A nanobody against a Deinococcus colicin immunity protein

The starting design was a nanobody of 122 residues, modelled against a mostly helical site on a colicin immunity protein from Deinococcus, or possibly one domain of that protein. Structures and outcomes were all computed, so every statement about binding rests on a prediction for the interface and not on a measurement.

Target sequence: MDDSLNRDQLIALVRQLLQADVHDEDERGQILDTLQEQLLDPQLSDYIFWPDREMTAENIVDRARAYMPISLNWLPEQ

Starting nanobody: QVQLVESGGGSAQPGGSLRLSCAVSGSISNIFTMGWFRQAPGKQRELVARIFVINGRINYADSVKGRFTISRDNGWNTVYLQSNSLKPEDSAVYYCNVKTFNNRPPSLDNYWGQGTQVTVSS

Folding the sequences together gives this model.
């Protein structure tokens, strides 16, 4: 089974979480879990639930996809 | 673009069983969830069971855990609800639900069947 979601699918899931009138907390939890399996950024839930400013689903996905875990094998001059 | 046809509803005695089926047709390659909700007169529609297609995880309502089992065929063309140990409290209209991904714009689209009545005599 292919677990990868493409960018549009990730955006759709984030948009679902941003909707204030969604009452199904089990679904919301599973959507968040799915996103956290696909997106490595440890601040993902902060972008969704505690935004510093207005963020769109697209901006959230693009920021989370750009996250790079620090590798000890690289020189940081980049 | 997704069409849902429920079947398998009807009457049962307390302690009995029913098996609900939902045939899903149309563009099914982008399904996010498949599941069942129910609504009794005077109450809000509530989740019964749901499968998340990407990872196979299943939610059950607390009221049906251990008694109901959701399943599906290999192609995700049919979702089933095996409803055992039925109680009068399970009487409701049962609705099949499918959520699909859309990309114009990126969103989840929600599809409902027309419902099938389940009646458990008291």
């Amino acid at each position: 089974m292919d677990d990868s979601l493409n960018r549009d699918q990730l955006i759709a899931l984030v948009r679902q979480l941003l909707q204030a009138d969604v009452h199904d907390e089990d679904e919301r939890g599973q959507i968040l879990d799915t996103l956290q399996e696909q997106l490595l950024d440890p601040q993902l839930s902060d972008y969704i639930f505690w935004p510093d400013r207005e963020m769109t689903a697209e901006n959230i996905v693009d920021r989370a996809r750009a996250y790079m875990p620090i590798s000890l094998n690289w020189l940081p001059e980049q | 673009q997704v069409q849902l046809v429920e079947s398998g509803g009807g009457s049962a005695q307390p302690g009995g069983s029913l098996r609900l089926s939902c045939a899903v047709s149309g563009s099914i390659s982008n399904i996010f969830t498949m599941g069942w909700f129910r609504q009794a007169p005077g109450k809000q529609r509530e989740l019964v069971a749901r499968i998340f297609v990407i990872n196979g995880r299943i939610n059950y309502a607390d009221s049906v855990k251990g008694r109901f089992t959701i399943s599906r065929d290999n192609g995700w063309n049919t979702v089933y609800l095996q409803s055992n140990s039925l109680k009068p409290e399970d009487s409701a209209v049962y609705y099949c639900n499918v959520k699909t991904f859309n990309n114009r714009p990126p969103s989840l689209d929600n599809y409902w069947g027309q419902g099938t009545q389940v009646t458990v005599s008291s």

Residues are numbered sequentially along each chain, without an antibody numbering scheme. From CDR1, F32 lay against the target's L13 and I31. In CDR2, R50 formed a salt bridge with target D24 and R57 with D33 and E37, while F52 covered E27 and Q30, and I54 reached D3, L5 and T34. In CDR3, K99 paired with target E27, and F101, N103, P106 and L108 lined the stretch from L5 to Q16. Every mutation below was made in the nanobody, and the residues named as its contacts belong to the target.

The first mutant was N30->D, at a CDR1 asparagine that only grazed Q9. It ranked about level with the starting design and was not kept. The aspartate stayed just as marginal, which probably explains why the added charge mattered little.

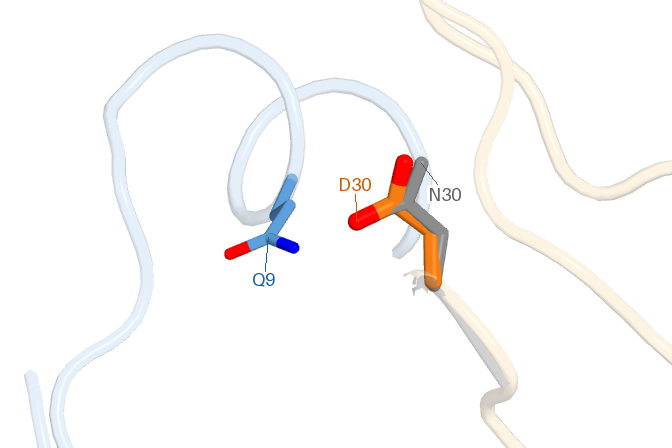
N30->D beside target Q9, with the old side chain in gray, the new one in orange and target residues in blue. Only one of the repeated predictions is pictured each time, with dashes for its possible hydrogen bonds; the text counts only contacts that most of the models share.

Next came N55->Y/R104->E. N55 in CDR2 brushed T34 and E37, and R104 in CDR3 had no lasting contact. This mutant was a better predicted binder and became the running best. Y55 lay against D3, T34 and E37 and hydrogen bonded to Q38, while E104 remained unengaged. A tyrosine offers both a broad ring and a polar tip, making it the likelier contributor, although the two mutations were not tested separately.

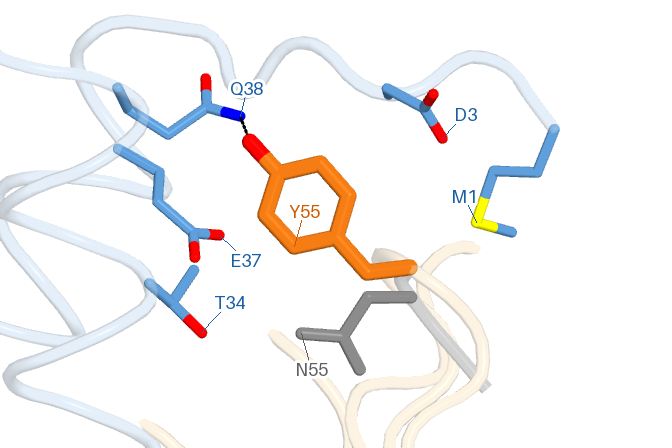
N55->Y with target M1, D3, T34, E37 and Q38.

N30->K/F32->L/Y55->E/N59->H replaced that tyrosine, the phenylalanine against L13 and I31, and the asparagines at the fringes of Q9 and D26. It scored far below the running best, and the model could not place it reliably on the target. Removing aromatic surface and putting a glutamate near D3 and E37 were plausible causes, but no single mutation could be blamed.

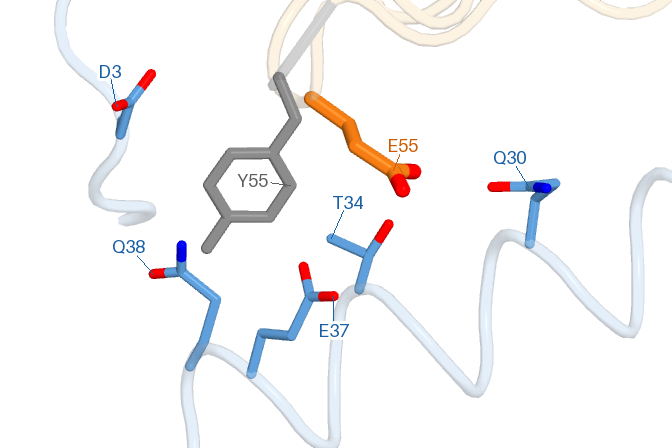
Y55->E, laid onto the earlier design's pose, with target D3, Q30, T34, E37 and Q38.

P106->L changed a CDR3 proline that rested against D8, I11 and A12 and made a backbone hydrogen bond to R15. Predicted binding was much weaker. The leucine kept all these contacts, yet in CDR2, F52 lost touch with E27 and I54 with T34. Proline restricts the backbone, so its removal may have altered how the nanobody sat in this design; the local contacts did not explain the drop.

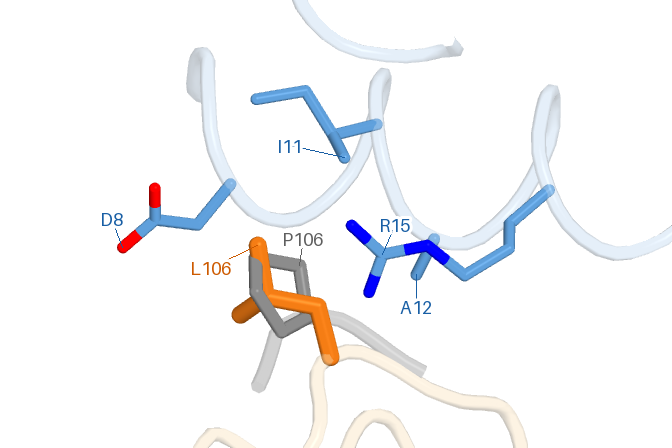
P106->L with target D8, I11, A12 and R15.

F52->Y added a hydroxyl to the ring covering E27 and Q30. The ranking hardly moved, and phenylalanine was retained. Y52 preserved the ring contacts and hydrogen bonded to D26, as N59 now did too, but I54 left T34. The gains and the loss may have offset one another.

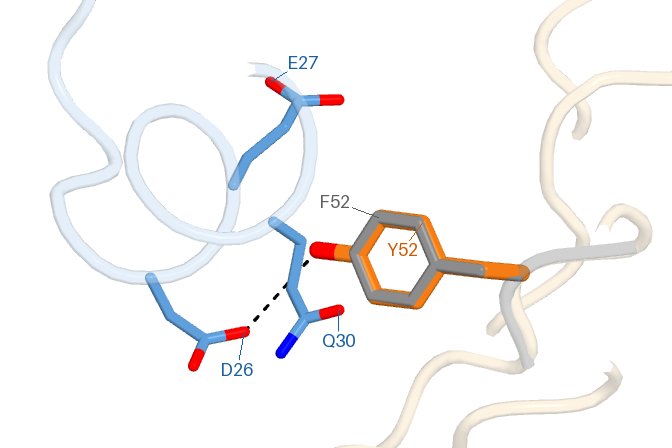
F52->Y with target D26, E27 and Q30.

N59->S shortened a CDR2 side chain that had only skimmed D26. The mutant ranked higher and was carried forward. S59 hydrogen bonded to D26, R50 gained a salt bridge to the same aspartate, and Y55 added a backbone hydrogen bond to D3, although I54 lost its contact there. The small hydroxyl side chain apparently suited D26 while leaving room for the arginine to reach it.

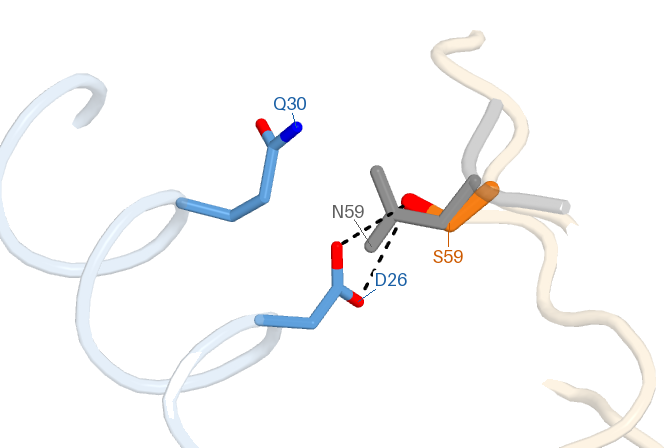
N59->S with target D26 and Q30.

P106->L was then made in the S59 design, where the proline still met D8, I11, A12 and R15. It was a poorer predicted binder and was set aside. Leucine held the backbone bond to R15 and the contact with D8, but traded I11 and A12 for Q9, while I54 regained D3. Giving up nonpolar partners may have been the cost in this setting.

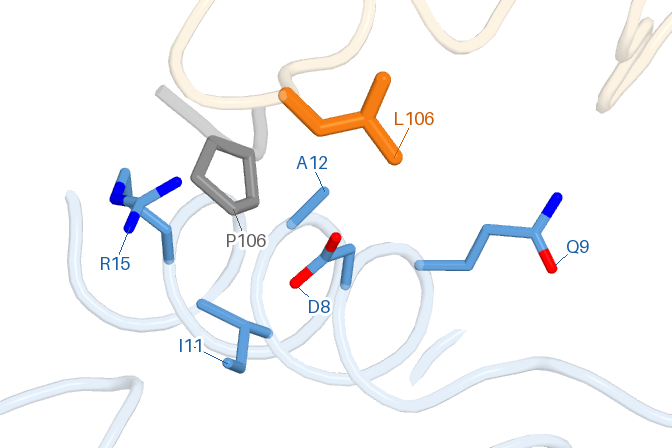
P106->L with target D8, Q9, I11, A12 and R15.

The neighbouring proline, only lightly in touch with R15, was changed by P105->E. This scored on a par with the running best and was not adopted. The glutamate found no stable partner despite the nearby arginine, and F101 gained contact with L5. Complementary charges evidently did not guarantee a salt bridge.

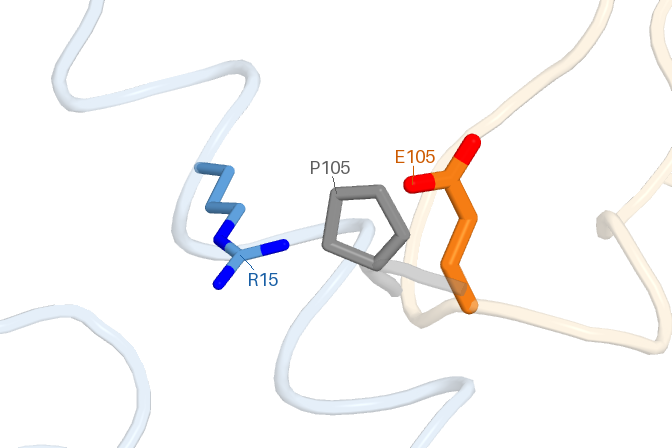
P105->E with target R15.

I54->V trimmed a side chain whose contact at this stage was L5. Predicted binding was essentially unchanged, so isoleucine stayed. Valine reached both L5 and T34, suggesting that either branched hydrophobic residue could fill the site.

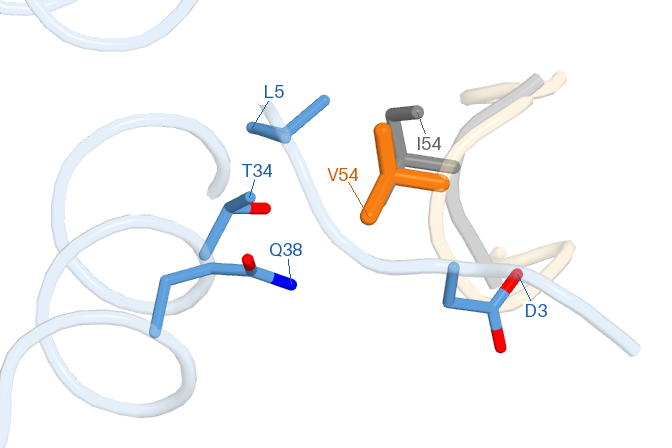
I54->V with target D3, L5, T34 and Q38.

S59->F/P106->L replaced the serine bonded to D26 together with the proline against D8, I11, A12 and R15. The pair ranked far lower. F59 lay against Q30, with no hydrogen bond to D26, and L106 touched D8, Q9 and A12 while keeping the R15 bond. F52 also lost E27, and Y55 its backbone bond to D3. Because the fall exceeded that for P106->L alone in the same design, a bulky nonpolar ring at 59 probably added to the damage.

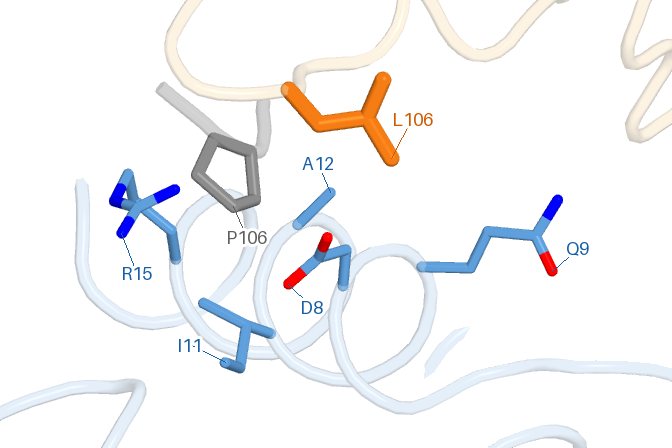
P106->L with target D8, Q9, I11, A12 and R15.

N30->R/V53->S/P105->E/P106->L altered residues that glanced off Q9, D3 and R15, respectively, along with the proline spanning D8, I11, A12 and R15. This mutant was predicted to bind more tightly and became the running best, with all four mutations retained. R30 hydrogen bonded to Q9 and to the backbone of D2 and S4, while S53 remained peripheral. E105 and L106 both made backbone hydrogen bonds to R15, and L106 rested against D8 and I11. Elsewhere, I54 gained D3 and F101 gained L5.

Alone, P105->E had been neutral and P106->L unfavorable, so their effects seemed to depend on context. Replacing both prolines may have let the loop settle differently, but the gain belonged to the combination.

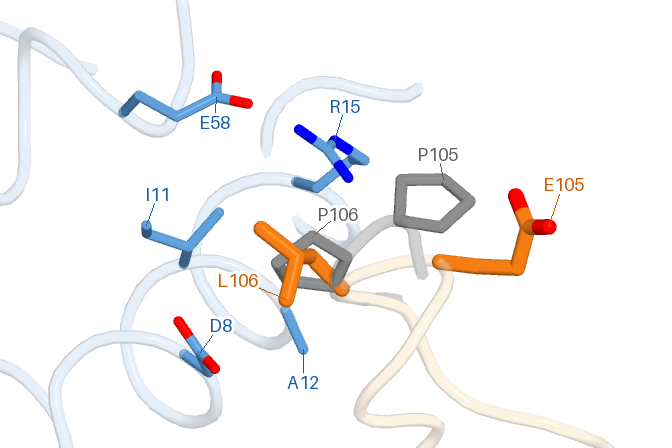
P106->L and P105->E with target D8, I11, A12, R15 and E58.

R50->A removed the arginine that bridged D24 and D26, and the result scored below the running best. Alanine made no persistent contact. The surrounding interactions suffered too: framework residue L47 left D26, S59 lost its hydrogen bond to D26, and R57 lost one to Q30. The arginine appeared both to complement the acidic patch and to help position its neighbours.

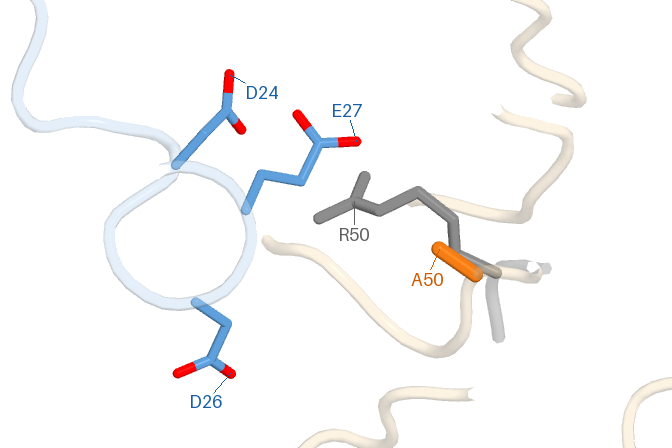
R50->A with target D24, D26 and E27.

I54->N/Y55->K/S107->T/L108->G acted on two loops. I54 and Y55 together had covered D3, L5, T34, E37 and Q38, S107 had grazed A12, and L108 had lain against L13 and Q16. The mutant was a far poorer predicted binder, with no dependable binding arrangement. Stripping hydrophobic surface from both loops was a likely reason, though the individual effects were unresolved.

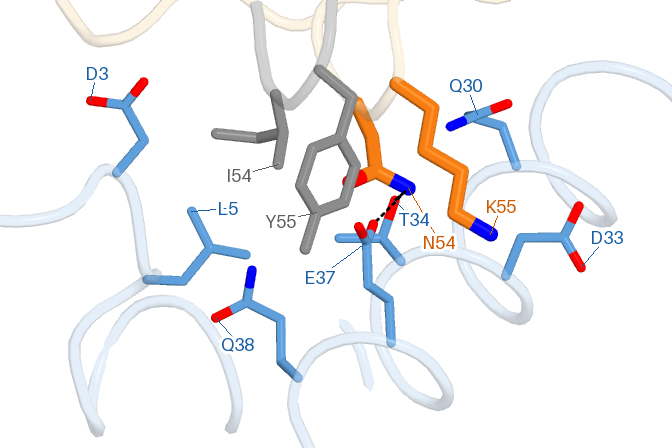
I54->N and Y55->K with target D3, L5, Q30, D33, T34, E37 and Q38.

R50->G/S107->K changed the arginine paired with D24 and D26 and the serine at the edge of A12. It ranked well below the running best, by a large margin. G50 had no lasting partner, K107 still only brushed A12, and R57 came away from Q30. Losing the salt bridges fitted the alanine result, while the steeper fall could have reflected glycine's flexibility, the added lysine or both.

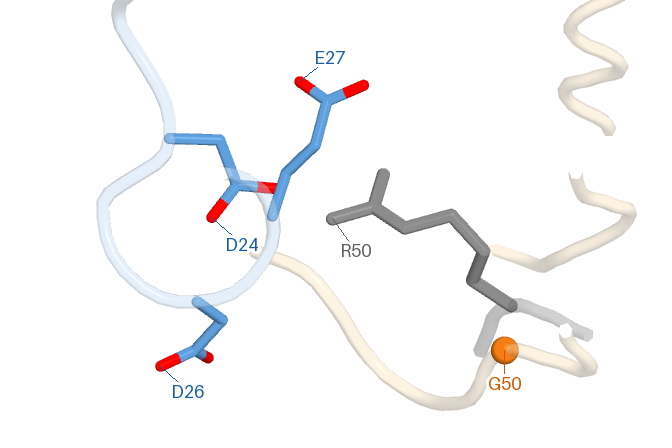
R50->G with target D24, D26 and E27.

R30->S removed the arginine hydrogen bonded to D2, S4 and Q9. The mutant scored about the same, and R30 stayed. Serine made no sustained contact, R57 lost its hydrogen bond to Q30, and F101 left L5. Despite its visible bonds, R30 was therefore unlikely to account for the earlier gain by itself. Exposed hydrogen bonds often contribute little because water can take their place.

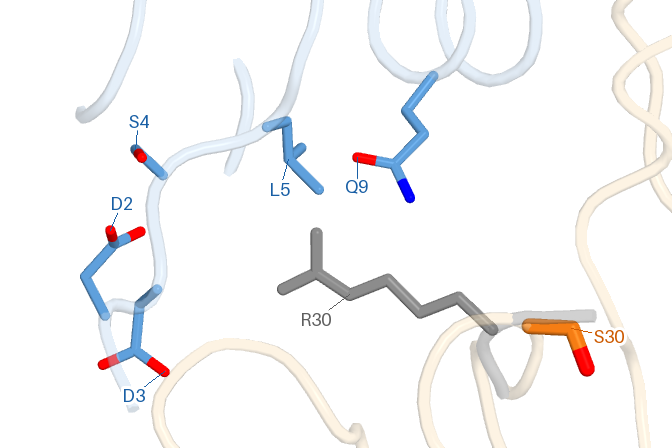
R30->S with target D2, D3, S4, L5 and Q9.

F52->L/S59->N replaced the ring over E27 and Q30 and the serine bonded to D26. This mutant was predicted to bind more weakly. L52 reached only Q30, and N59 touched D26 without a hydrogen bond. R50 gained contact with E27 but lost its D26 salt bridge, while L47 left D26 and Y55 left T34. The result agreed with the earlier preference for serine at 59, although the missing ring may also have mattered.

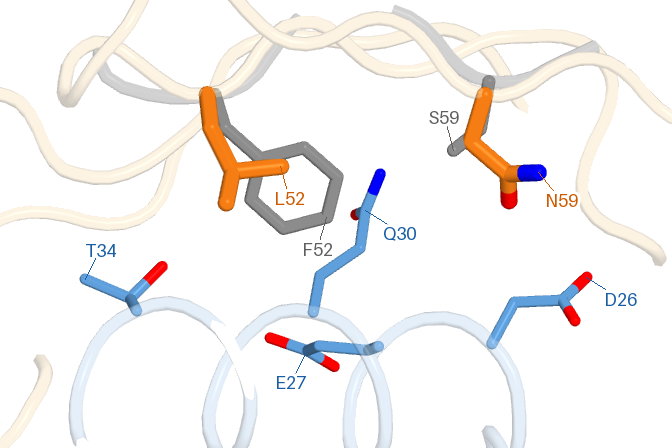
F52->L and S59->N with target D26, E27, Q30 and T34.

R50->S/F52->Y/F101->M/N103->H changed the partner of D24 and D26, the ring over E27 and Q30, the ring against L5, Q9, A12 and L13, and an asparagine just touching D8. It ranked far lower, and no trustworthy pose emerged. F52->Y had been tolerated in an earlier design, so the loss of R50, perhaps compounded by that of F101, was the more plausible explanation.

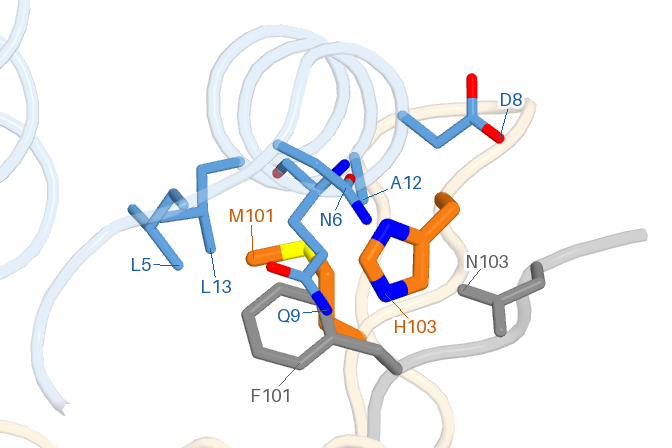
F101->M and N103->H, laid onto the earlier design's pose, with target L5, N6, D8, Q9, A12 and L13.

The best design overall carried N30->R/V53->S/N55->Y/N59->S/R104->E/P105->E/P106->L. It ranked far above the starting nanobody, and its interface was predicted with confidence.

Final nanobody: QVQLVESGGGSAQPGGSLRLSCAVSGSISRIFTMGWFRQAPGKQRELVARIFSIYGRISYADSVKGRFTISRDNGWNTVYLQSNSLKPEDSAVYYCNVKTFNNEELSLDNYWGQGTQVTVSS

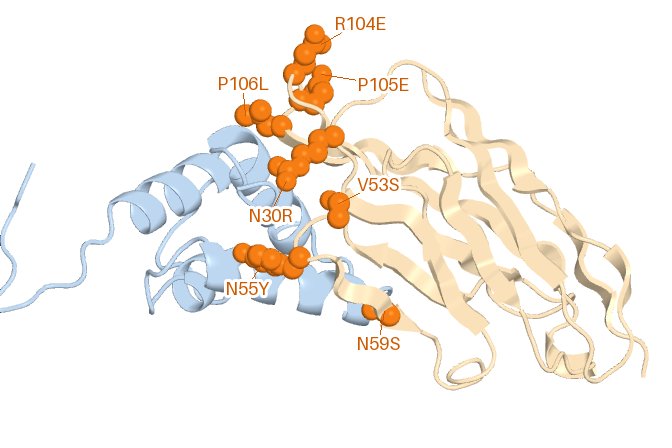
The final complex, with the target in pale blue, the nanobody in pale orange and the side chains that differ from the start as orange spheres.

For this target, the predictions favored meeting the acidic D24 and D26 with an arginine at binder position 50, supported by a small hydroxyl side chain at 59. They accepted phenylalanine or tyrosine at 52 and isoleucine or valine at 54, and the higher-ranked designs had tyrosine at 55, reaching target D3, T34, E37 and Q38. The binder's F32, F101 and L108 covered the nonpolar surface around target L13, while K99 and R57 paired with E27 and E37, although none of these was tested alone. Binder position 30 was tolerant. The predictions argued against removing R50, placing a bulky residue at 59, shedding several hydrophobic contacts at once, or introducing leucine at 106 without the mutations that accompanied it in the final design.